# Mutating a minibinder against a DsbA family oxidoreductase

The target is a DsbA family oxidoreductase from Pseudomonadota.

Target sequence: MHTVRIDIVSDVVCPWCIIGFKRLERALSSLESSISADIHWHPFELNPAMAPEGQNLREHIQEKYGTSEEASIAARQTLTQLGQEVGFRFEFYDQMRIYNTRKAHQLLLWAQSEEKQMELEMALFAAYFTDQLDVSDEKVLIECAAKVGLDPQVAQHIIHDQSWADAVAATEQQWLEAGINAVPAIIINQKHLISGAQTAERLVEAIEQIVEAEG

Starting binder sequence: MKLVTEEIKKEIKEVIEEAKENPSDDKYDALGEAFDDNGIDITELDLRALFEAIKRGNDSMIRYFKKFYGI

Co-folded model of the target and the binder:
Amino acid sequence: MHTVRIDIVSDVVCPWCIIGFKRLERALSSLESSISADIHWHPFELNPAMAPEGQNLREHIQEKYGTSEEASIAARQTLTQLGQEVGFRFEFYDQMRIYNTRKAHQLLLWAQSEEKQMELEMALFAAYFTDQLDVSDEKVLIECAAKVGLDPQVAQHIIHDQSWADAVAATEQQWLEAGINAVPAIIINQKHLISGAQTAERLVEAIEQIVEAEG
Amino acid sequence: MKLVTEEIKKEIKEVIEEAKENPSDDKYDALGEAFDDNGIDITELDLRALFEAIKRGNDSMIRYFKKFYGI
């Protein structure tokens, strides 16, 4: 049994991040007889200047990327199909908004210290993409924390005091300085970068090559 | 990227506990030196955040930094 450390740089409003993780999960499942993974999630804010009320997602995509309405509809259909293939349900809707994720990331760093980070990450992806919830809303965030067994009063204090904000900013800066400018980014054994949502087959190949090369 | 031995982990944990008992500028410097002397590249931002967590008794944030740096 060979243990690999996996660091995932991600944002909870990034659809490719949950697809990429589900593909990684499949790759790790096919390798489970020989490889064990120690997974750490790290913050990336796609929209660090996002206002508290968020923005209509279609408008946001057009402003940020120049994507037409037709291309946006096709992209949502593609993401929905890819989600179905990996067992994740996207429920896009016309009035869907994109939100600031700084509070969510604070809870995710805290969740690492409580051994609940994976569970909270999955709960937040589902809250935003499946349950059509506002992941910047304090009640939504506290409920997600409680559902995975985290103390809701501690979650409330973290959100109210912004007590993990400096830790989030510091971690984000480290990944930017390391050249990570897009998500998802998967780093194997703190050394090998795999950019984007690769197929499970490509991930198996990459992980096997890394483990073989390092002995 | 340097190997963190059990001896290194013990040394740094002891410096953290000493700083929790009596936080001061000397303890901040000792903490930074413990990381540097053992080849663990902690950023200035993380060192300050870790020391603030020590001063406030925020054990969750201390555990987070220990896991991040492998100690």

All structures here are predictions, and the binding outcomes are computed from their interfaces, not measured.

## Trial 1: L45A/F68L

Q: What does L45A/F68L, in binder helices 3 and 4, do to the starting design?

A: It is predicted to stabilize the complex, and the variant becomes the incumbent, the best design so far. Binder Phe68 rests against target His42 and Gln174, whereas Leu68 hydrogen-bonds through its backbone to target Arg5. Position 45 trades a faint contact with target Ala170 for one with Gln174, and binder Met1 settles against target Gln190. Smaller side chains may let the binder sit better, but neither mutation can be credited alone.

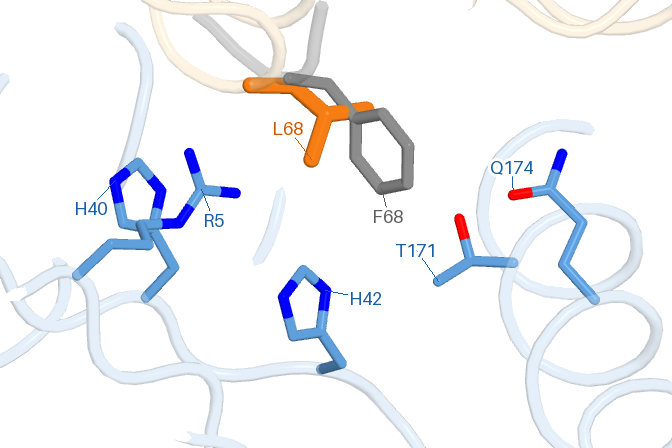
F68L near target Arg5, His42 and Gln174, with the old side chain gray, the new one orange and target residues blue. In every panel, a dashed line is a polar contact in that particular model; a bond that most other predictions lack is treated as absent in the text.

## Trial 2: Y64F/L68H

Q: How does the incumbent respond to Y64F/L68H in helix 4?

A: Predicted binding is far weaker, and the variant cannot be placed reliably on the target. In the incumbent, Tyr64 nestles against target Leu109, Gln112 and Trp164 and hydrogen-bonds to Thr171. Phenylalanine lacks the hydroxyl for that bond. Histidine, meanwhile, puts a polar ring in place of binder Leu68, whose backbone bonds to target Arg5. Either change could be responsible.

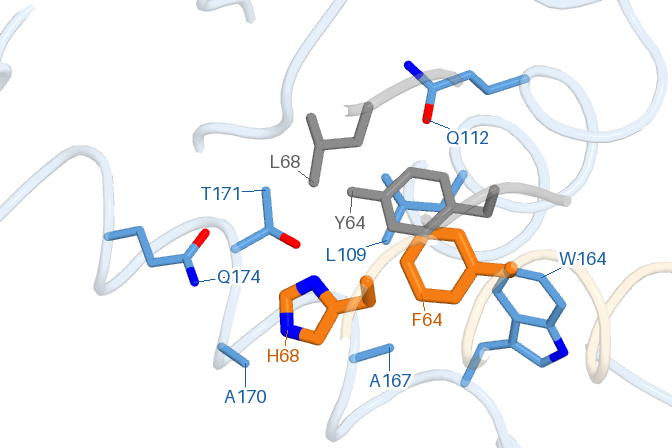
Y64F/L68H with target Leu109, Gln112, Trp164 and Thr171.

## Trial 3: Y69F

Q: What happens when Y69F removes a hydroxyl from helix 4?

A: The mutation is predicted to destabilize the complex and is dropped. Neither ring keeps a steady contact with the target, yet binder Thr43 and Asp46 both lose their hydrogen bonds to target Gln174. The cost therefore seems indirect, perhaps arising from how the binder is seated.

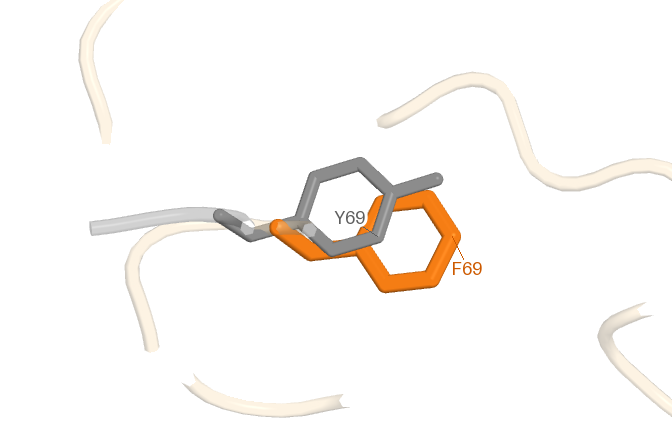
Y69F, with no target residue close enough to draw.

## Trial 4: A45W/M61L

Q: How does A45W/M61L, in helices 3 and 4, compare with the incumbent?

A: It gives much weaker predicted binding, with no dependable bound arrangement. The incumbent's Ala45 only grazes target Gln174, while its Met61 lies against target Trp164. Tryptophan may be too bulky for the first site, or branched leucine may fit the second less well than flexible methionine. The trial cannot separate these explanations.

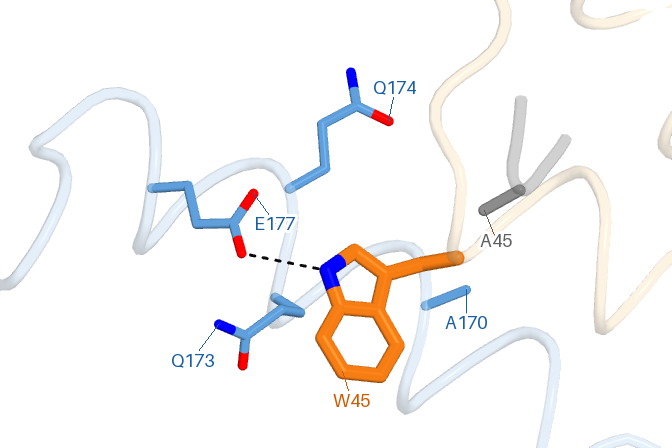
A45W beside target Ala170, Gln173, Gln174 and Glu177.

## Trial 5: S60E/R63M

Q: What follows from changing the charge of helix 4 with S60E/R63M?

A: The pair is predicted to destabilize the complex severely, leaving the binder's placement uncertain. In the incumbent, Arg63 forms a salt bridge with target Glu114, leans on target Ser113 and hydrogen-bonds to its backbone. Methionine cannot replace those polar links. Binder Ser60 also brushes target Glu114, along with Trp110, Ser113 and Trp164, so a glutamate there could add repulsion and crowding.

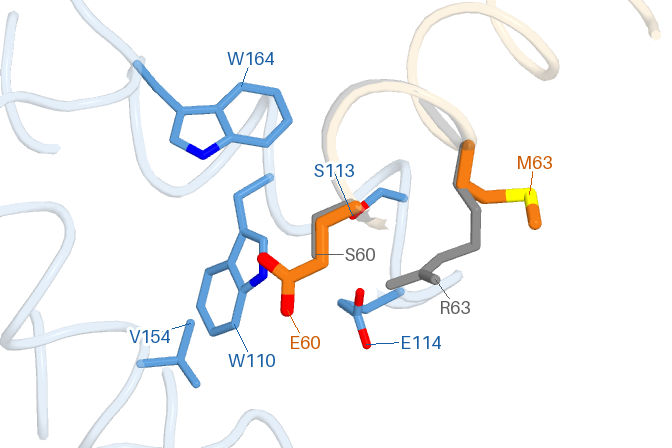
S60E/R63M laid onto the earlier design's pose, near target Trp110, Ser113, Glu114 and Trp164.

## Trial 6: A45H/M61F/R63Q/K67R

Q: What is the effect of A45H/M61F/R63Q/K67R across helices 3 and 4?

A: Predicted binding becomes far weaker, and no trustworthy complex emerges. Glutamine removes the charge that pairs binder Arg63 with target Glu114. Rings replace binder Ala45 and Met61, near target Gln174 and Trp164 respectively. Arginine keeps the charge that pairs binder Lys67 with target Glu115 but changes its shape. Losing binder Arg63 is a plausible cause, shared with trial 5, although neither trial isolates it.

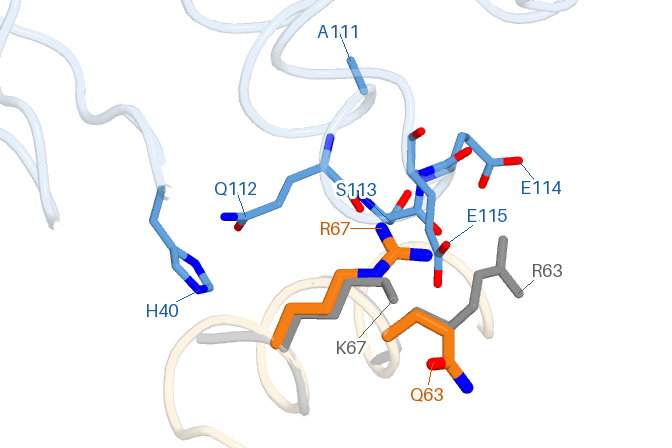
K67R and R63Q laid onto the earlier design's pose, near target Gln112, Ser113, Glu114 and Glu115.

## Trial 7: L68W

Q: What does L68W, in helix 4, do on its own?

A: It is predicted to destabilize the complex greatly, and the binder has no convincing position on the target. Binder Leu68 bonds to target Arg5 through its backbone, which tryptophan could in principle also do. The likelier problem is the large indole ring, which may keep the helix from approaching closely.

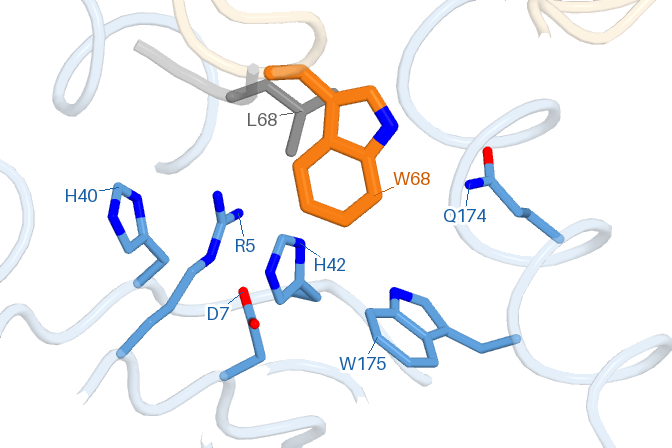
L68W among target Arg5, His40, His42, Gln174 and Trp175.

## Trial 8: D46T

Q: How does the design fare with D46T in helix 3?

A: Predicted binding is far stronger, and this variant becomes the incumbent. Binder Thr46 keeps the hydrogen bond that aspartate makes to target Gln174 and adds one to the backbone of target Ala170. The binder shifts: the backbones of its Asp41 and Thr43 now bond to target Gln174, and Thr43 meets target Glu177. In exchange, binder Arg63 and Lys67 lose packing against target Ser113, and Lys67 also against target Glu115. A neutral hydroxyl is easier to bury than a carboxylate, which may explain the closer engagement with this target helix.

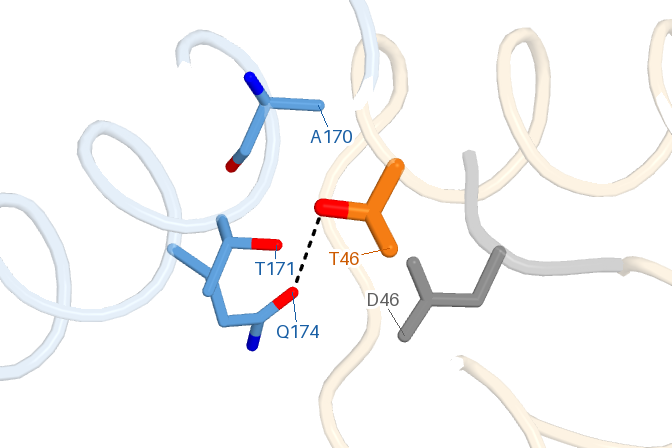
D46T with target Ala170, Thr171 and Gln174.

## Trial 9: N58D

Q: What comes of N58D, in the loop before helix 4?

A: Predicted binding is about the same, so the incumbent stays. A faint contact between binder Asn58 and target Trp164 disappears, as does a hydrogen bond from binder Ser60 to target Glu114. Neither appears to contribute much.

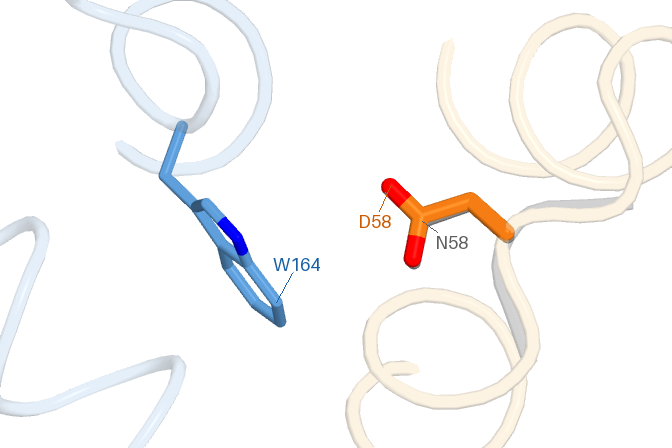
N58D near target Trp164.

## Trial 10: M1Q

Q: How does M1Q, at the binder's amino terminus, affect the complex?

A: Its predicted stability is essentially unchanged, and the mutation is not kept. Binder Met1 lies against target Gln190, which glutamine only skims, while binder Arg63 regains its packing with target Ser113. These differences may cancel, or both may be minor.

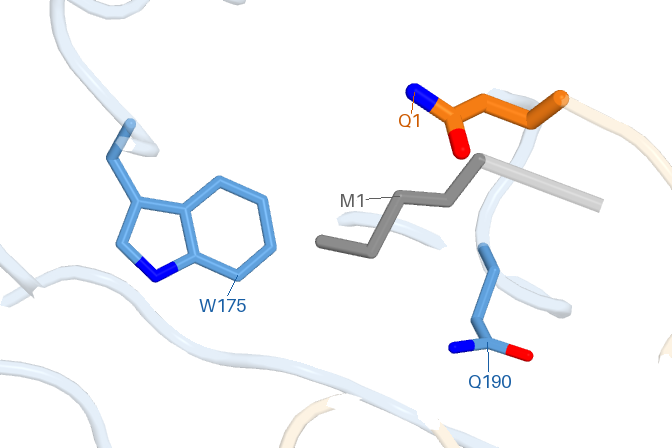
M1Q near target Trp175 and Gln190.

## Trial 11: D26E/Y69F

Q: What results from D26E/Y69F, in helices 2 and 4?

A: The pair is predicted to stabilize the complex and is carried forward. Binder position 26 has no lasting target contact with either side chain. Binder Tyr69 by now both touches and hydrogen-bonds to target Gln174, and Phe69 keeps only the packing, so the contacts do not explain the gain. Y69F alone weakens predicted binding in trial 3. The difference could come from D26E or from the shift that accompanies D46T.

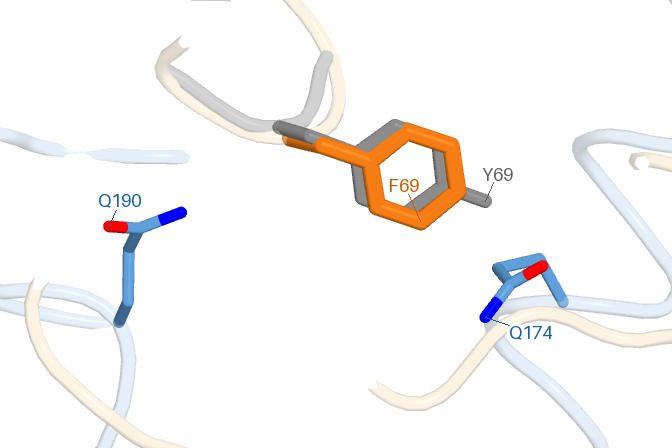
Y69F beside target Gln174 and Gln190.

## Trial 12: F65I

Q: What happens when F65I exchanges one hydrophobic side chain for another in helix 4?

A: Predicted binding is weaker. Binder Phe65 reaches target Ala167, whereas isoleucine makes no steady target contact, and new packing between binder Tyr64 and target Thr171 does not make up the loss. The ring's longer reach probably matters opposite a residue as small as alanine.

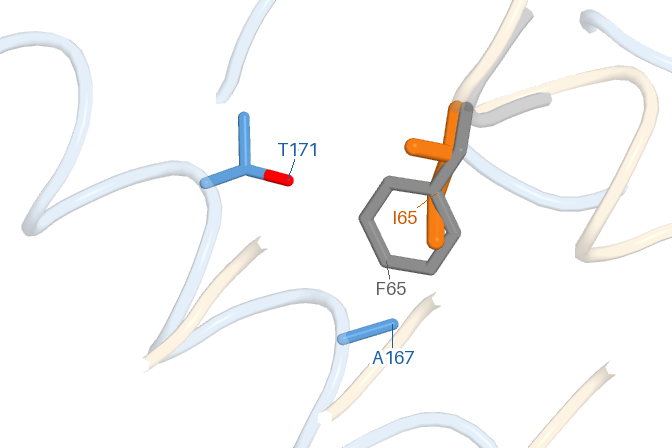
F65I with target Ala167 and Thr171.

## Trial 13: G70D

Q: What does G70D do in the loop after helix 4?

A: It leaves predicted binding roughly level, and the incumbent is retained. Binder Gly70 lightly touches target Arg5 and Gln190, while aspartate forms a salt bridge with that arginine. The attraction may be offset by the cost of stripping water from the charges or by losing glycine's backbone freedom.

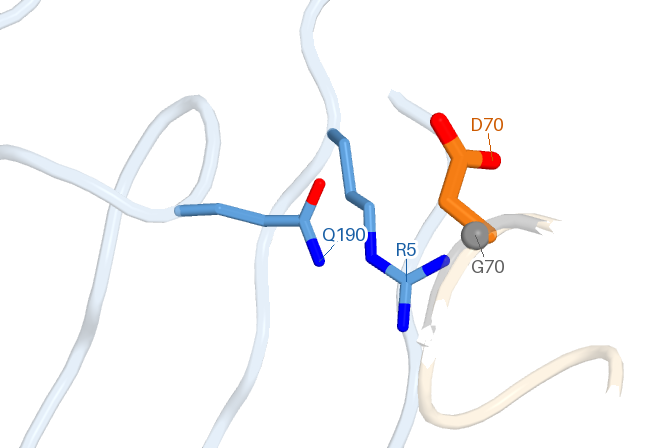
G70D near target Arg5 and Gln190.

## Trial 14: E33D

Q: How does shortening a helix 2 side chain with E33D turn out?

A: There is no appreciable change in predicted binding, and the mutation is set aside. Neither residue holds a contact with the target and the charge is conserved, which fits a neutral result.

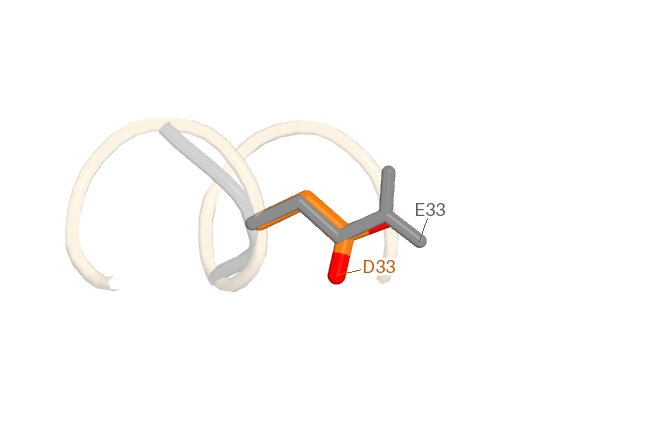
E33D, with no target residue near enough to show.

## Trial 15: S60A/Y64M/F65K/F69N

Q: How does the complex respond to S60A/Y64M/F65K/F69N, all in helix 4?

A: The set is predicted to destabilize it sharply, with no reliable docking. In the incumbent, Ser60 meets target Trp164, Phe65 meets target Ala167 and Phe69 meets target Gln174. Binder Tyr64 sits against target Leu109, Gln112 and Trp164 and bonds to Thr171. Replacing all these aromatic rings probably dismantles the helix's packing face, though each mutation's share is unknown.

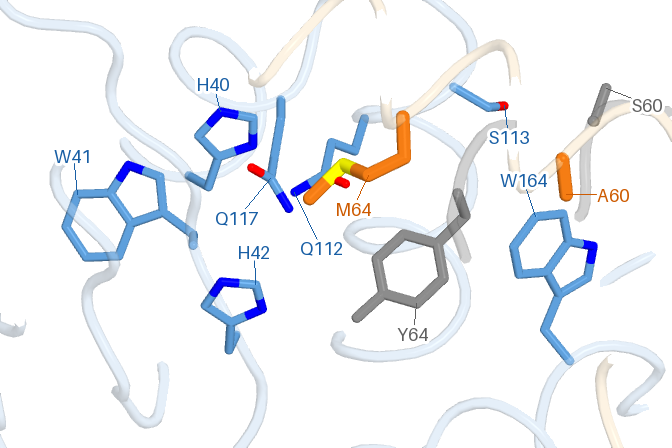
Y64M and S60A laid onto the earlier design's pose, with target His42, Gln112, Ser113 and Trp164.

## Trial 16: T46A/L68F

Q: Where does T46A/L68F, in helices 3 and 4, leave the design?

A: Predicted binding is comparable to that of the incumbent, which stays. Binder Ala46 touches target Gln174 but lacks threonine's hydrogen bonds to it and to Ala170. Binder Phe68 keeps leucine's contacts with target Arg5, Thr171 and Trp175 and adds His42 and Gln174. The extra packing may offset the lost bonds. Alternatively, much of the benefit of D46T may come from removing aspartate.

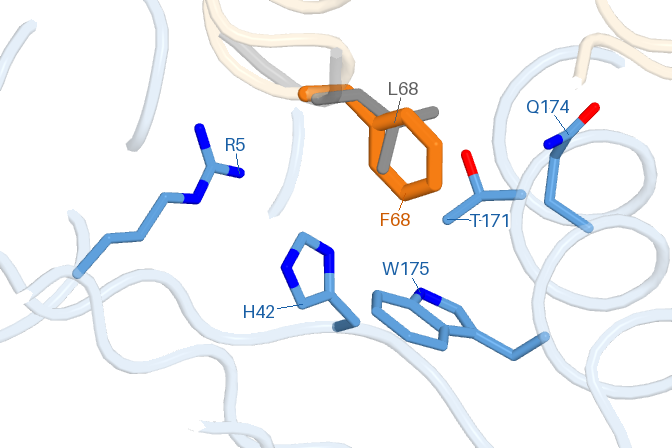
L68F among target Arg5, His42, Thr171, Gln174 and Trp175.

## Trial 17: V4P/D41P/K67S/G70D

Q: What is the effect of V4P/D41P/K67S/G70D, in the loops and helix 4?

A: Predicted binding is stronger, making this the new incumbent. Binder Pro4 grazes target Gln190, and neighboring binder Leu3 now lies against target Arg5 and Asn189. Binder Pro41 preserves the backbone bond to target Gln174. Both prolines may stiffen their loops.

Binder Ser67 gives up lysine's salt bridge to target Glu115 and its bond to the target Gln112 backbone, but still touches Gln112 and bonds to target Arg5. Binder Arg63 regains packing with target Ser113. Binder Asp70 forms a salt bridge with target Arg5, although it sits near the like charge of target Asp38. Since G70D alone is neutral in trial 13, the gain probably needs at least one of the other mutations.

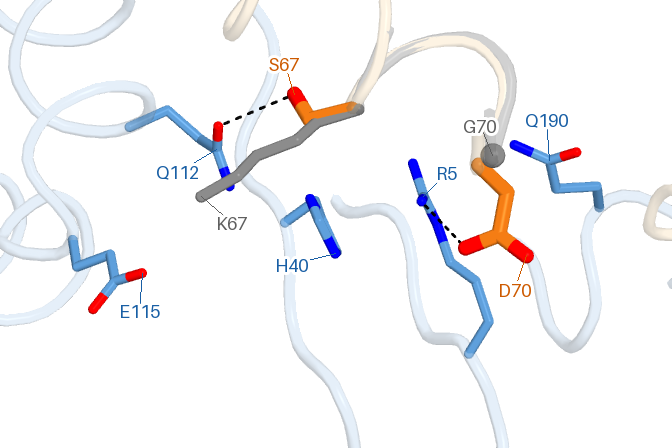
K67S and G70D with target Arg5, Gln112, Glu115 and Gln190.

## Trial 18: S67H/L68Y

Q: How does S67H/L68Y, in helix 4, compare with the incumbent?

A: It is predicted to destabilize the complex and is not kept. Binder His67 adds packing with target His40 and a hydrogen bond to Glu115, and binder Tyr68 adds contacts with target His42 and Gln174. However, binder Phe69 loses its contact with target Gln174. The larger side chains may displace a useful neighbor, so added contacts need not mean a better fit.

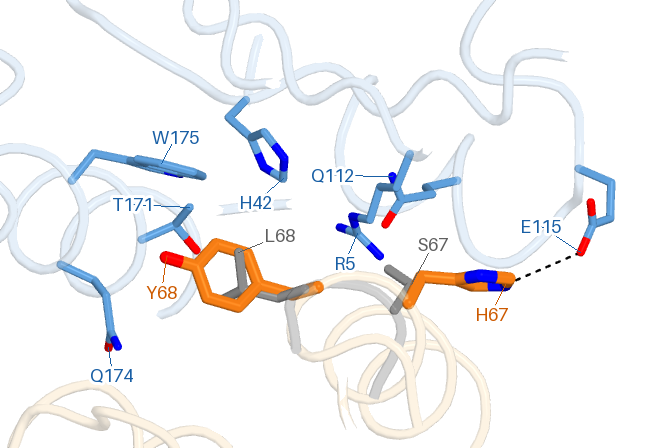
S67H/L68Y near target Arg5, His42, Glu115 and Gln174.

## The design with V4P/D26E/D41P/L45A/D46T/K67S/F68L/Y69F/G70D

The best design overall comes from trial 17 and also carries the mutations of trials 1, 8 and 11. Its predicted binding is far stronger than that of the starting design, and its interface is modelled with confidence.

Final binder sequence: MKLPTEEIKKEIKEVIEEAKENPSDEKYDALGEAFDDNGIPITEATLRALFEAIKRGNDSMIRYFKSLFDI

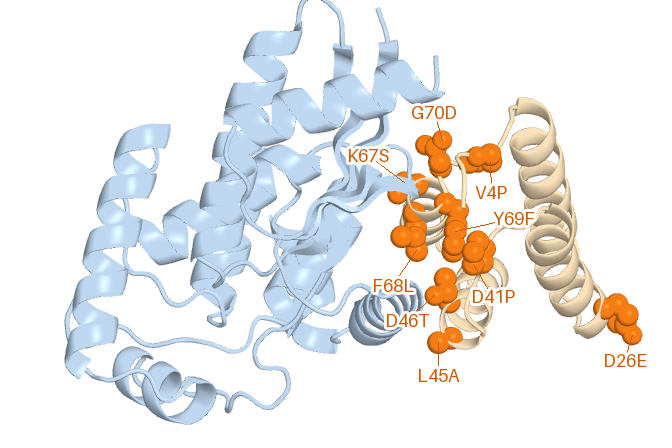
The whole final complex, with the target pale blue, the binder pale orange and side chains that differ from the start as orange spheres.

## What this target wants from a binder

The predictions favor a hydrogen-bond network around target Gln174, supplied by binder Thr43, Thr46 and the backbone at position 41. A small, uncharged residue suits binder position 46: threonine in place of aspartate is the only single mutation with a large predicted gain, and alanine is tolerated alongside L68F.

On binder helix 4, they favor a largely hydrophobic face with polar anchors. Tyr64 fits against target Leu109, Gln112 and Trp164 and bonds to His42 and Thr171. Binder Met61 covers target Trp164 and Ala167, and binder Arg63 pairs with target Glu114. Support for these three comes from contacts and combined mutations, whereas the preference for phenylalanine over isoleucine at binder position 65 is tested alone. Leucine suits binder position 68, against target Thr171 and Trp175, while binder Leu3, Asp70 and the backbone at positions 67 and 68 engage target Arg5.

The predictions argue against tryptophan at binder position 68 and, less directly, against histidine or tyrosine there, rings at 45, glutamate at 60 and removing Arg63 or Tyr64. An added salt bridge does not guarantee stronger predicted binding, and a mutation such as Y69F can fare differently as the design around it changes.